The target is the copper chaperone PCu(A)C from an Ignavibacteria bacterium: MKMKYYLCFLLVISSVIAAQQNKTQATKIEVKDAWIRTSAEGSNSALFFEVVNNSDYPDTLLSAESNLAEVVEVHETFKRENDMMGMRKVNFVVIPPKSTVKFKPRDLHVMLIKLKKDLRQNEKGDATLLFKIAGKIKVNAIVRDMQMMMNK

The starting binder is a 93-residue minibinder: QETLIQAAAAELRDLVEKADDDDTEEDLEDVLMELLYAATGPEDEVFVDKKAIRKALHKIRDAPDEEDVEEYFEKFIEEVKEEREEEEEEEEQ

The two are predicted to dock like this:
């Protein structure tokens, strides 16, 4: 009699454990090729990278943090009427399943507003990206000059 | 701030001299826009006419020395700030 309940209880525990493991693998976010534009203390810079979602489920970039700047925001560049170019803060970026979202010049980027120090070529800079499902992902970027924006 | 503009002018001149063909003009426009954003501090929205970018780039490309590049870049920044102020005034009316 009690052995029946132990078998049912063990089956329930196993199902809960499997469900928890499935949740931890709902998204697989990788951040690649991270770089920061050279700039000087008190000025602005930008962080660029690629976000790869290798899962079947979407994720969402909610925010970014870094000690390099006083304010860190996700921005997008957009085209307005009459060939005007604009830039604005965005509150989130959806990362579709099985996709790569590029944060590159003239597109999405992480703005580093009012740098706390000079950023010189080949220095390292750290940031943290907060994703809705994947959570916090540390990004180690290399500082590169504007030659990185040239297709040569 | 002036030191930052001087460094930007030196980098612009170096890139312009190395990029001696039509295939790199759009890339140079992107560089100029990125340096503008760094100098203006886009707190809300920054708007710039693409024709103004190309005009400023051509003036910078034709500059005889780095001091003129710096002057042209400073004037471009001033023009963008003045245009932004005019748009804000029109929207309030």
């Amino acid at each position: 009699m009690k052995m029946k309940y132990y078998l049912c209880f063990l089956l329930v525990i196993s199902s809960v454990i499997a469900a928890q493991q499935n949740k931890t693998q709902a998204t697989k976010i990788e951040v690649k090729d991270a770089w920061i534009r050279t700039s000087a203390e008190g000025s602005n810079s930008a962080l660029f990278f690629e976000v790869v979602n290798n899962s079947d489920y979407p994720d969402t970039l909610l925010s970014a943090e870094s000690n390099l700047a006083e304010v860190v925001e996700v921005h997008e560049t957009f085209k307005r009427e009459n060939d005007m170019m604009g830039m604005r803060k965005v509150n989130f970026v959806v990362i579709p399943p099985k996709s790569t979202v590029k944060f590159k010049p003239r597109d999405l980027h992480v703005m580093l507003i009012k740098l706390k120090k000079d950023l010189r070529q080949n220095e390292k800079g750290d940031a943290t990206l907060l994703f809705k499902i994947a959570g916090k992902i540390k990004v180690n970027a290399i500082v590169r000059d504007m030659q990185m924006m040239m297709n040569k | 701030q002036e030191t930052l503009i001087q460094a930007a002018a030196a980098e612009l001149r170096d890139l312009v001299e190395k990029a001696d063909d039509d295939d790199t003009e759009e890339d140079l426009e992107d560089v100029l826009m990125e340096l503008l954003y760094a100098a203006t501090g886009p707190e809300d929205e920054v708007f710039v006419d693409k024709k103004a970018i190309r005009k400023a780039l051509h003036k910078i490309r034709d500059a005889p020395d780095e001091e003129d590049v710096e002057e042209y870049f400073e004037k471009f920044i001033e023009e963008v700030k003045e245009e932004r102020e005019e748009e804000e005034e029109e929207e309030e009316q």

The site combines a target strand rich in methionine (Met84, Met85, Met87), the positive charges of Arg37 and Arg106, a polar loop around Ser43, and a stretch near Met146. The binder pairs its own short strand with the methionine strand and covers the rest with helices. All structures and binding outcomes here are computer predictions, not measurements. Each design mutates the reference, meaning the best binder so far.

With Glu26Ile and Val31Leu, the interaction is predicted to be undisturbed. Both lie in the second helix. Ile26 packs against the target's Arg106, which glutamate only grazed, while Leu31 gives up valine's contacts with target Met146 and Met149 and just brushes Arg37.

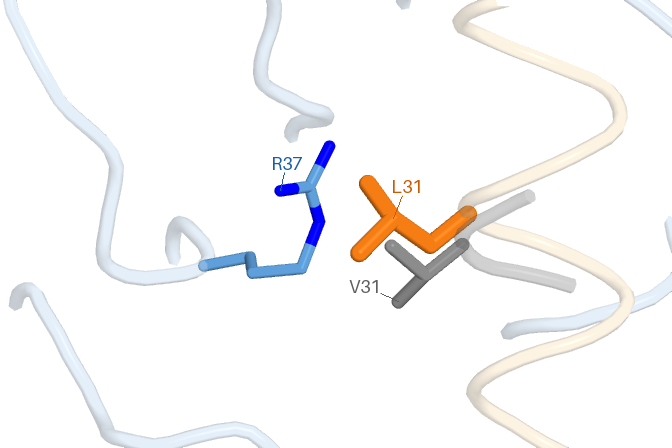
Val31Leu near target Arg37, with the old binder overlaid on the new pose, the old side chain gray, the new one orange and the target's residues blue. Here and below, any dashes link polar atoms that lie close in one sampled model; the description keeps to bonds found in a majority of the models.

The Leu4Ile and Met33Glu variant is predicted to associate less readily than the reference. Leu4 rested on target Ser43 and Met33 on target Met85, but the variant cannot be placed reliably. A charge against methionine is a plausible cost, though the two mutations are not separated.

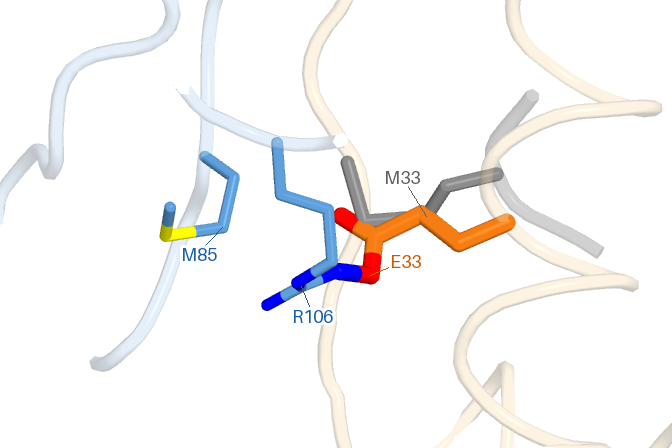
Met33Glu with target Met85 and Arg106.

Binding-wise, the Tyr37His and Asp49Ser variant is modelled as essentially unchanged. The binder's His37 keeps tyrosine's packing on target Met87 and adds His75, so a smaller ring seems adequate. In the binder's strand, Ser49 only skims the target's Asp83 and Met84, whereas aspartate packed on the latter.

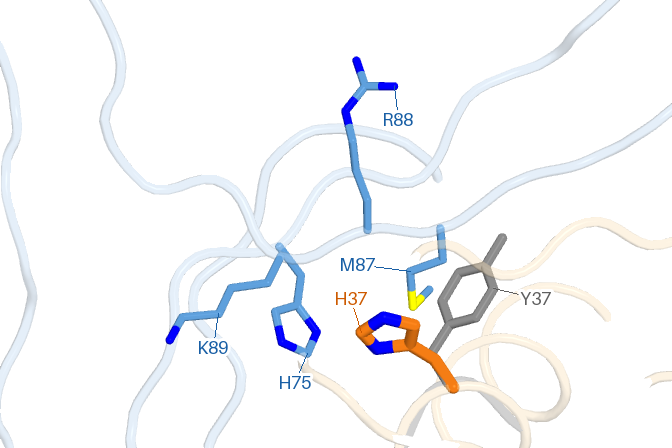
Tyr37His with target His75 and Met87, the old binder overlaid on the new pose.

Leu4Glu and Asp21Gln leave the predicted interaction much as it was. Glu4, in the first helix, still packs on target Ser43 and adds a hydrogen bond, although the binder's Glu34 loses its salt bridge to target Arg37. Loop position 21 makes no lasting contact either way.

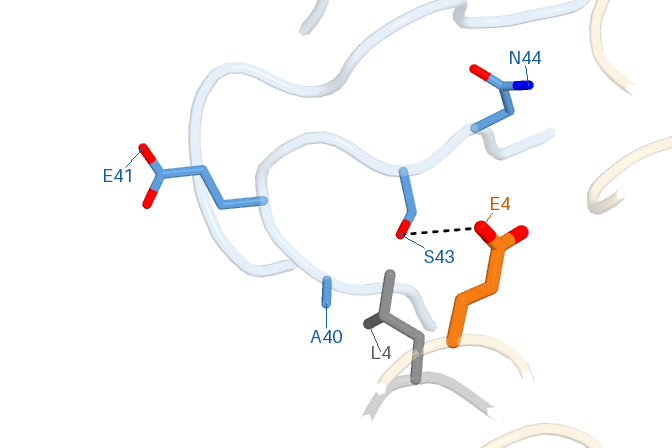
Leu4Glu beside target Ser43 and Asn44.

The Glu34Val and Glu87Asp variant is expected to bind less readily than the reference, and has no dependable pose. The binder's Glu34 paired with target Arg37 and packed on Met146 and Met149, while its Glu87, in the fourth helix, hardly reached target Arg80. The short, nonpolar valine is therefore the likelier cause.

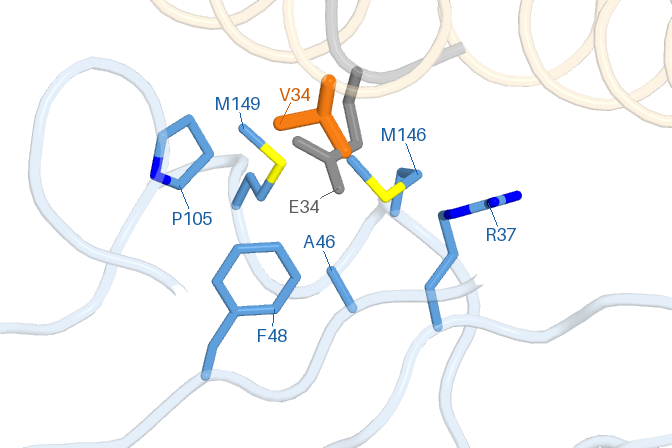
Glu34Val with target Arg37, Met146 and Met149.

In predicted binding, the Lys50Ala and Glu87Phe variant is level with the reference. Lys50, in the third helix, holds a positive charge near the target's Arg106. Alanine removes it while keeping the packing and backbone hydrogen bond with target Asp83, so relieving that repulsion appears insufficient. Phe87 makes no steady contact.

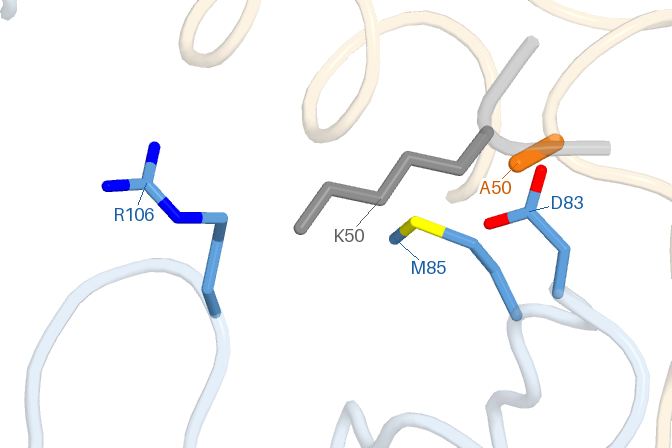
Lys50Ala with target Asp83, Met85 and Arg106.

With Leu28Trp, the computed interaction stays about the same. The larger side chain in the second helix packs on target Met150, just as leucine did. Salt bridges appear from binder Lys18 to target Asp145 and from binder Glu29 to target Arg106, without evident benefit.

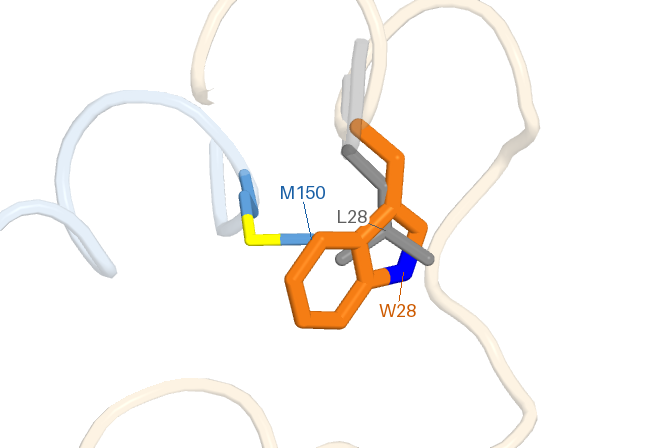
Leu28Trp against target Met150.

The Lys50Phe variant is predicted to associate about as readily as the reference. The ring retains the backbone bond to target Asp83 and spreads over Lys79, Met84 and Met85. Meanwhile the second helix loses contacts with target Met149 and Met150, which may offset the added packing.

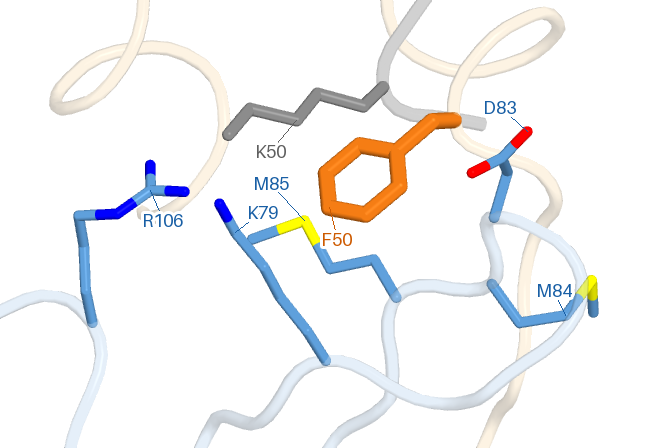
Lys50Phe among target Lys79, Asp83, Met84 and Met85.

As for binding, the Glu34Leu and Phe47Arg variant is modelled as impaired, with its placement uncertain. Leucine cannot form glutamate's salt bridge to target Arg37. Arginine replaces a ring that lay on target Phe78, Arg80 and Gly86, and could repel Arg80. Either mutation might be responsible.

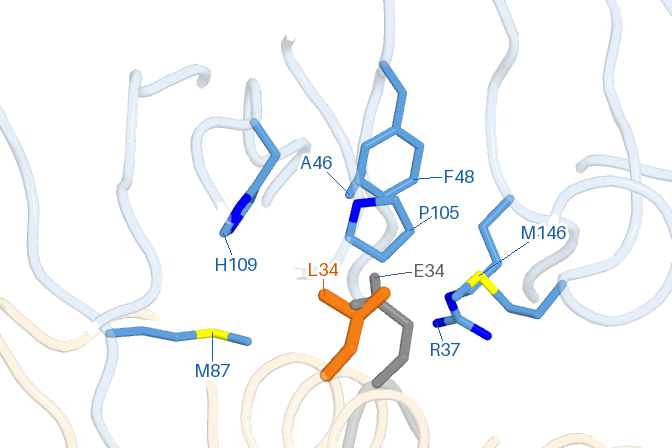
Glu34Leu with target Arg37, Ala46 and Phe48.

Due to Asp14Arg and Lys50Met together, the predicted interaction is greatly reinforced, and this design becomes the reference. In the first helix, Arg14 just reaches target Thr38 and Ser39, where aspartate had no steady partner. Met50 keeps the Asp83 contacts, sheds the charge near Arg106 and packs on target Met85. Its flexible chain may suit that surface, but phenylalanine also reached Met85 without a gain, and neither mutation can be credited alone.

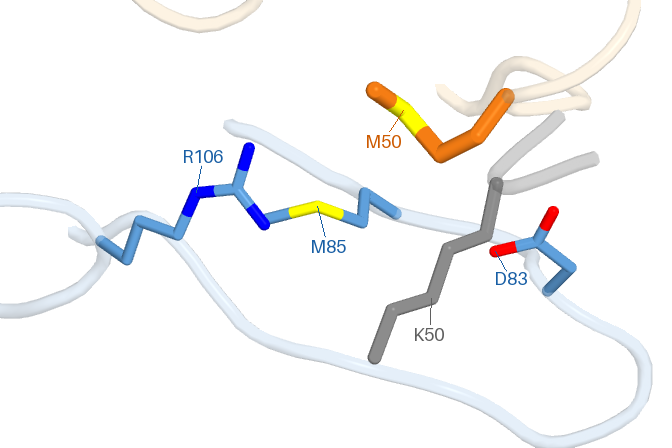
Lys50Met with target Asp83, Met85 and Arg106.

The Asp30Glu variant is expected to bind as readily as this new reference. The longer acid in the second helix trades its salt bridge with target Arg106 for a hydrogen bond to Thr77. Binder Glu26 now pairs with Arg106 as Glu29 lets go, suggesting that neighbouring acids can substitute for one another.

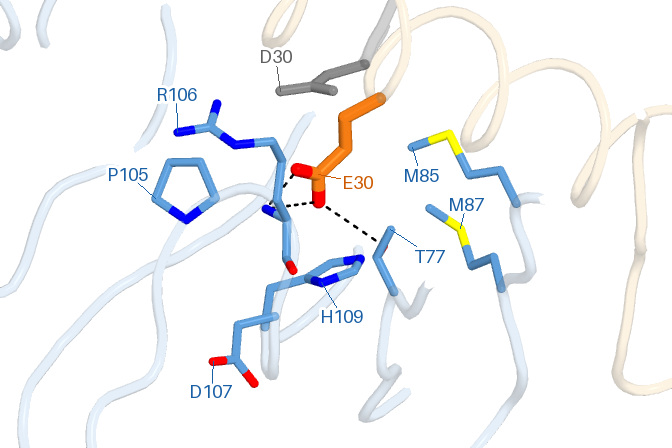
Asp30Glu with target Thr77 and Arg106.

Binding-wise, the Glu34Gln variant is computed to be about unchanged. Glutamine replaces the salt bridge to target Arg37 with a hydrogen bond, keeps the packing on Met111 and adds Met87. Set beside the valine and leucine designs, this suggests that position 34 needs polarity and reach more than charge.

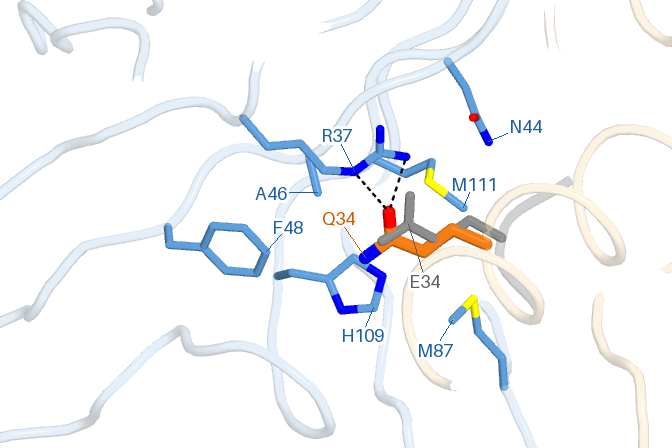
Glu34Gln with target Arg37, Met87 and Met111.

With Asp20Thr and Asp49Pro, the predicted interaction holds steady. Thr20, in a previously uninvolved loop position, grazes target Gln147. Pro49 still packs on target Met84 and removes a negative charge near Asp83. As with serine, losing this aspartate seems to matter little.

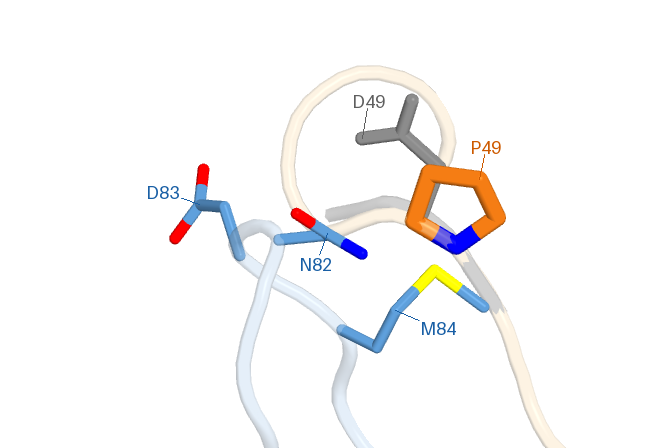
Asp49Pro beside target Asp83 and Met84.

The Glu11Asn variant is predicted to associate more readily than the reference, and replaces it. Glu11, which lay on target Met146 in the starting design, had come to rest against Ser39 and Ser43. Asparagine hydrogen-bonds to both serines and packs on Ala40. A short, neutral amide can both donate and accept hydrogen bonds, which probably suits this small polar loop.

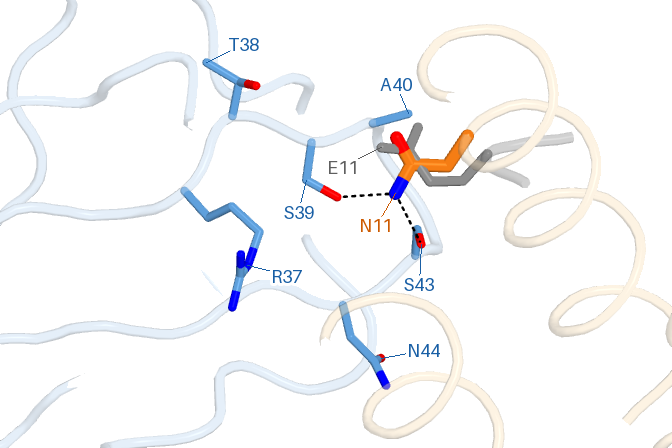
Glu11Asn with target Ser39, Ala40 and Ser43.

Predicted binding of the Asn11Lys and Lys18Ser variant is severely impaired. Lys11 bonds to the backbone of target Thr38 but abandons both serines, and Ser18 loses lysine's salt bridge to target Asp145. The first helix thus gives up polar anchors on separate loops, and both losses may contribute.

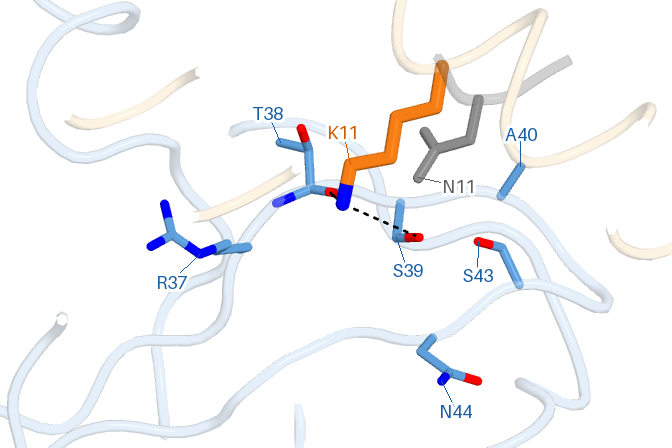
Asn11Lys with target Thr38, Ser39 and Ser43.

Glu45Asp and Phe47Tyr leave the modelled interaction undisturbed. Both are conservative changes in the binder's strand. Asp45 still packs on target Arg88, and Tyr47 covers target Phe78, Arg80 and Gly86 as phenylalanine did, its hydroxyl finding no partner on the target.

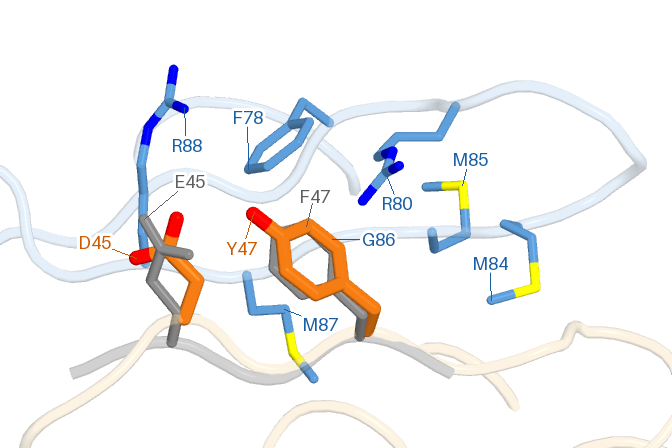
Phe47Tyr and Glu45Asp with target Phe78, Arg80, Gly86 and Arg88.

The Ala7His and Asp30Trp variant is expected to associate less readily than the reference. His7 trades alanine's contact with target Ser43 for packing and a backbone bond at Glu41. Trp30 spreads across target Thr77, Met85, Met87, Arg106, His109 and Met146, but forfeits the Arg106 salt bridge. Glu30 lost that bridge harmlessly, so bulk at either position is a possible cause, although the contacts do not settle it.

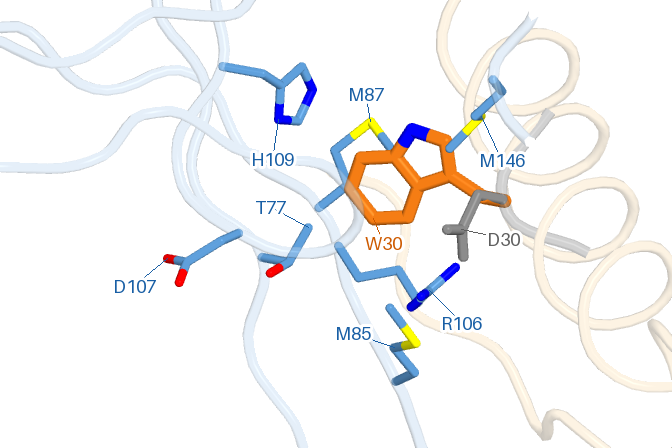
Asp30Trp among target Thr77, Met85, Met87, Arg106 and His109.

Binding-wise, the Val46Ile and Phe47His variant is predicted to be improved, and becomes the reference. Ile46 preserves the backbone pairing with target Met87. His47 still packs on target Phe78 and Arg80 and adds a hydrogen bond to Arg80, which neither phenylalanine nor tyrosine made. That bond may explain the gain, though isoleucine could share in it.

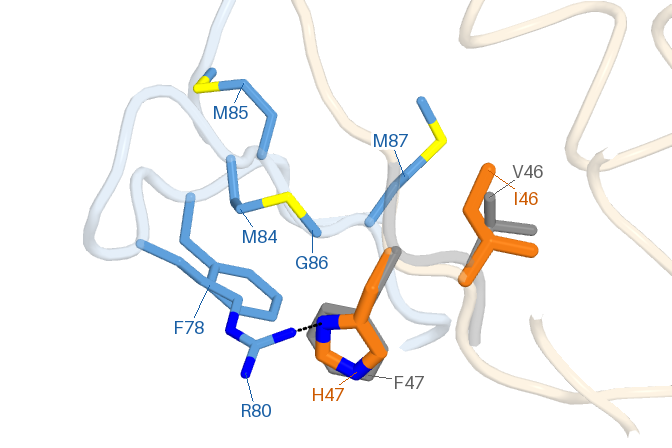
Phe47His and Val46Ile with target Phe78, Arg80 and Met87.

This design is the best overall, carrying Glu11Asn, Asp14Arg, Val46Ile, Phe47His and Lys50Met. It is predicted to bind far better than the starting binder, through a confidently modelled interface.

Its sequence is: QETLIQAAAANLRRLVEKADDDDTEEDLEDVLMELLYAATGPEDEIHVDMKAIRKALHKIRDAPDEEDVEEYFEKFIEEVKEEREEEEEEEEQ

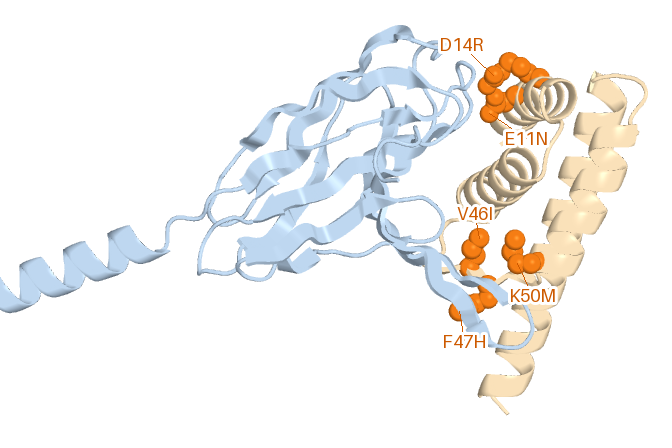
The final complex, with the target pale blue, the binder pale orange and the side chains that differ from the start as orange spheres.

The predictions favor a binder whose positions 46, 48 and 50 pair backbone to backbone with target Met87, Met85 and Asp83. Along this edge they favor a ring at 47, ideally histidine alongside Ile46, and methionine at 50 in combination with Arg14, which ends up hydrogen-bonded to target Thr38. In the first helix, they favor a small residue at 7, asparagine at 11 for the target's serines, and lysine at 18 for its Asp145. In the second, they favor methionine at 33 against the target's methionines, glutamate or glutamine at 34 facing its Arg37, and acids around 26, 29 and 30 facing its Arg106.

The changes to avoid are inferred from paired mutations: a nonpolar residue at 34, a charge at 33, arginine at 47, bulky rings at 7 and 30, and lysine at 11 with serine at 18. Extra packing alone does not reliably improve predicted binding, and the clearest single gain comes from matching a small polar side chain to the target's serine loop.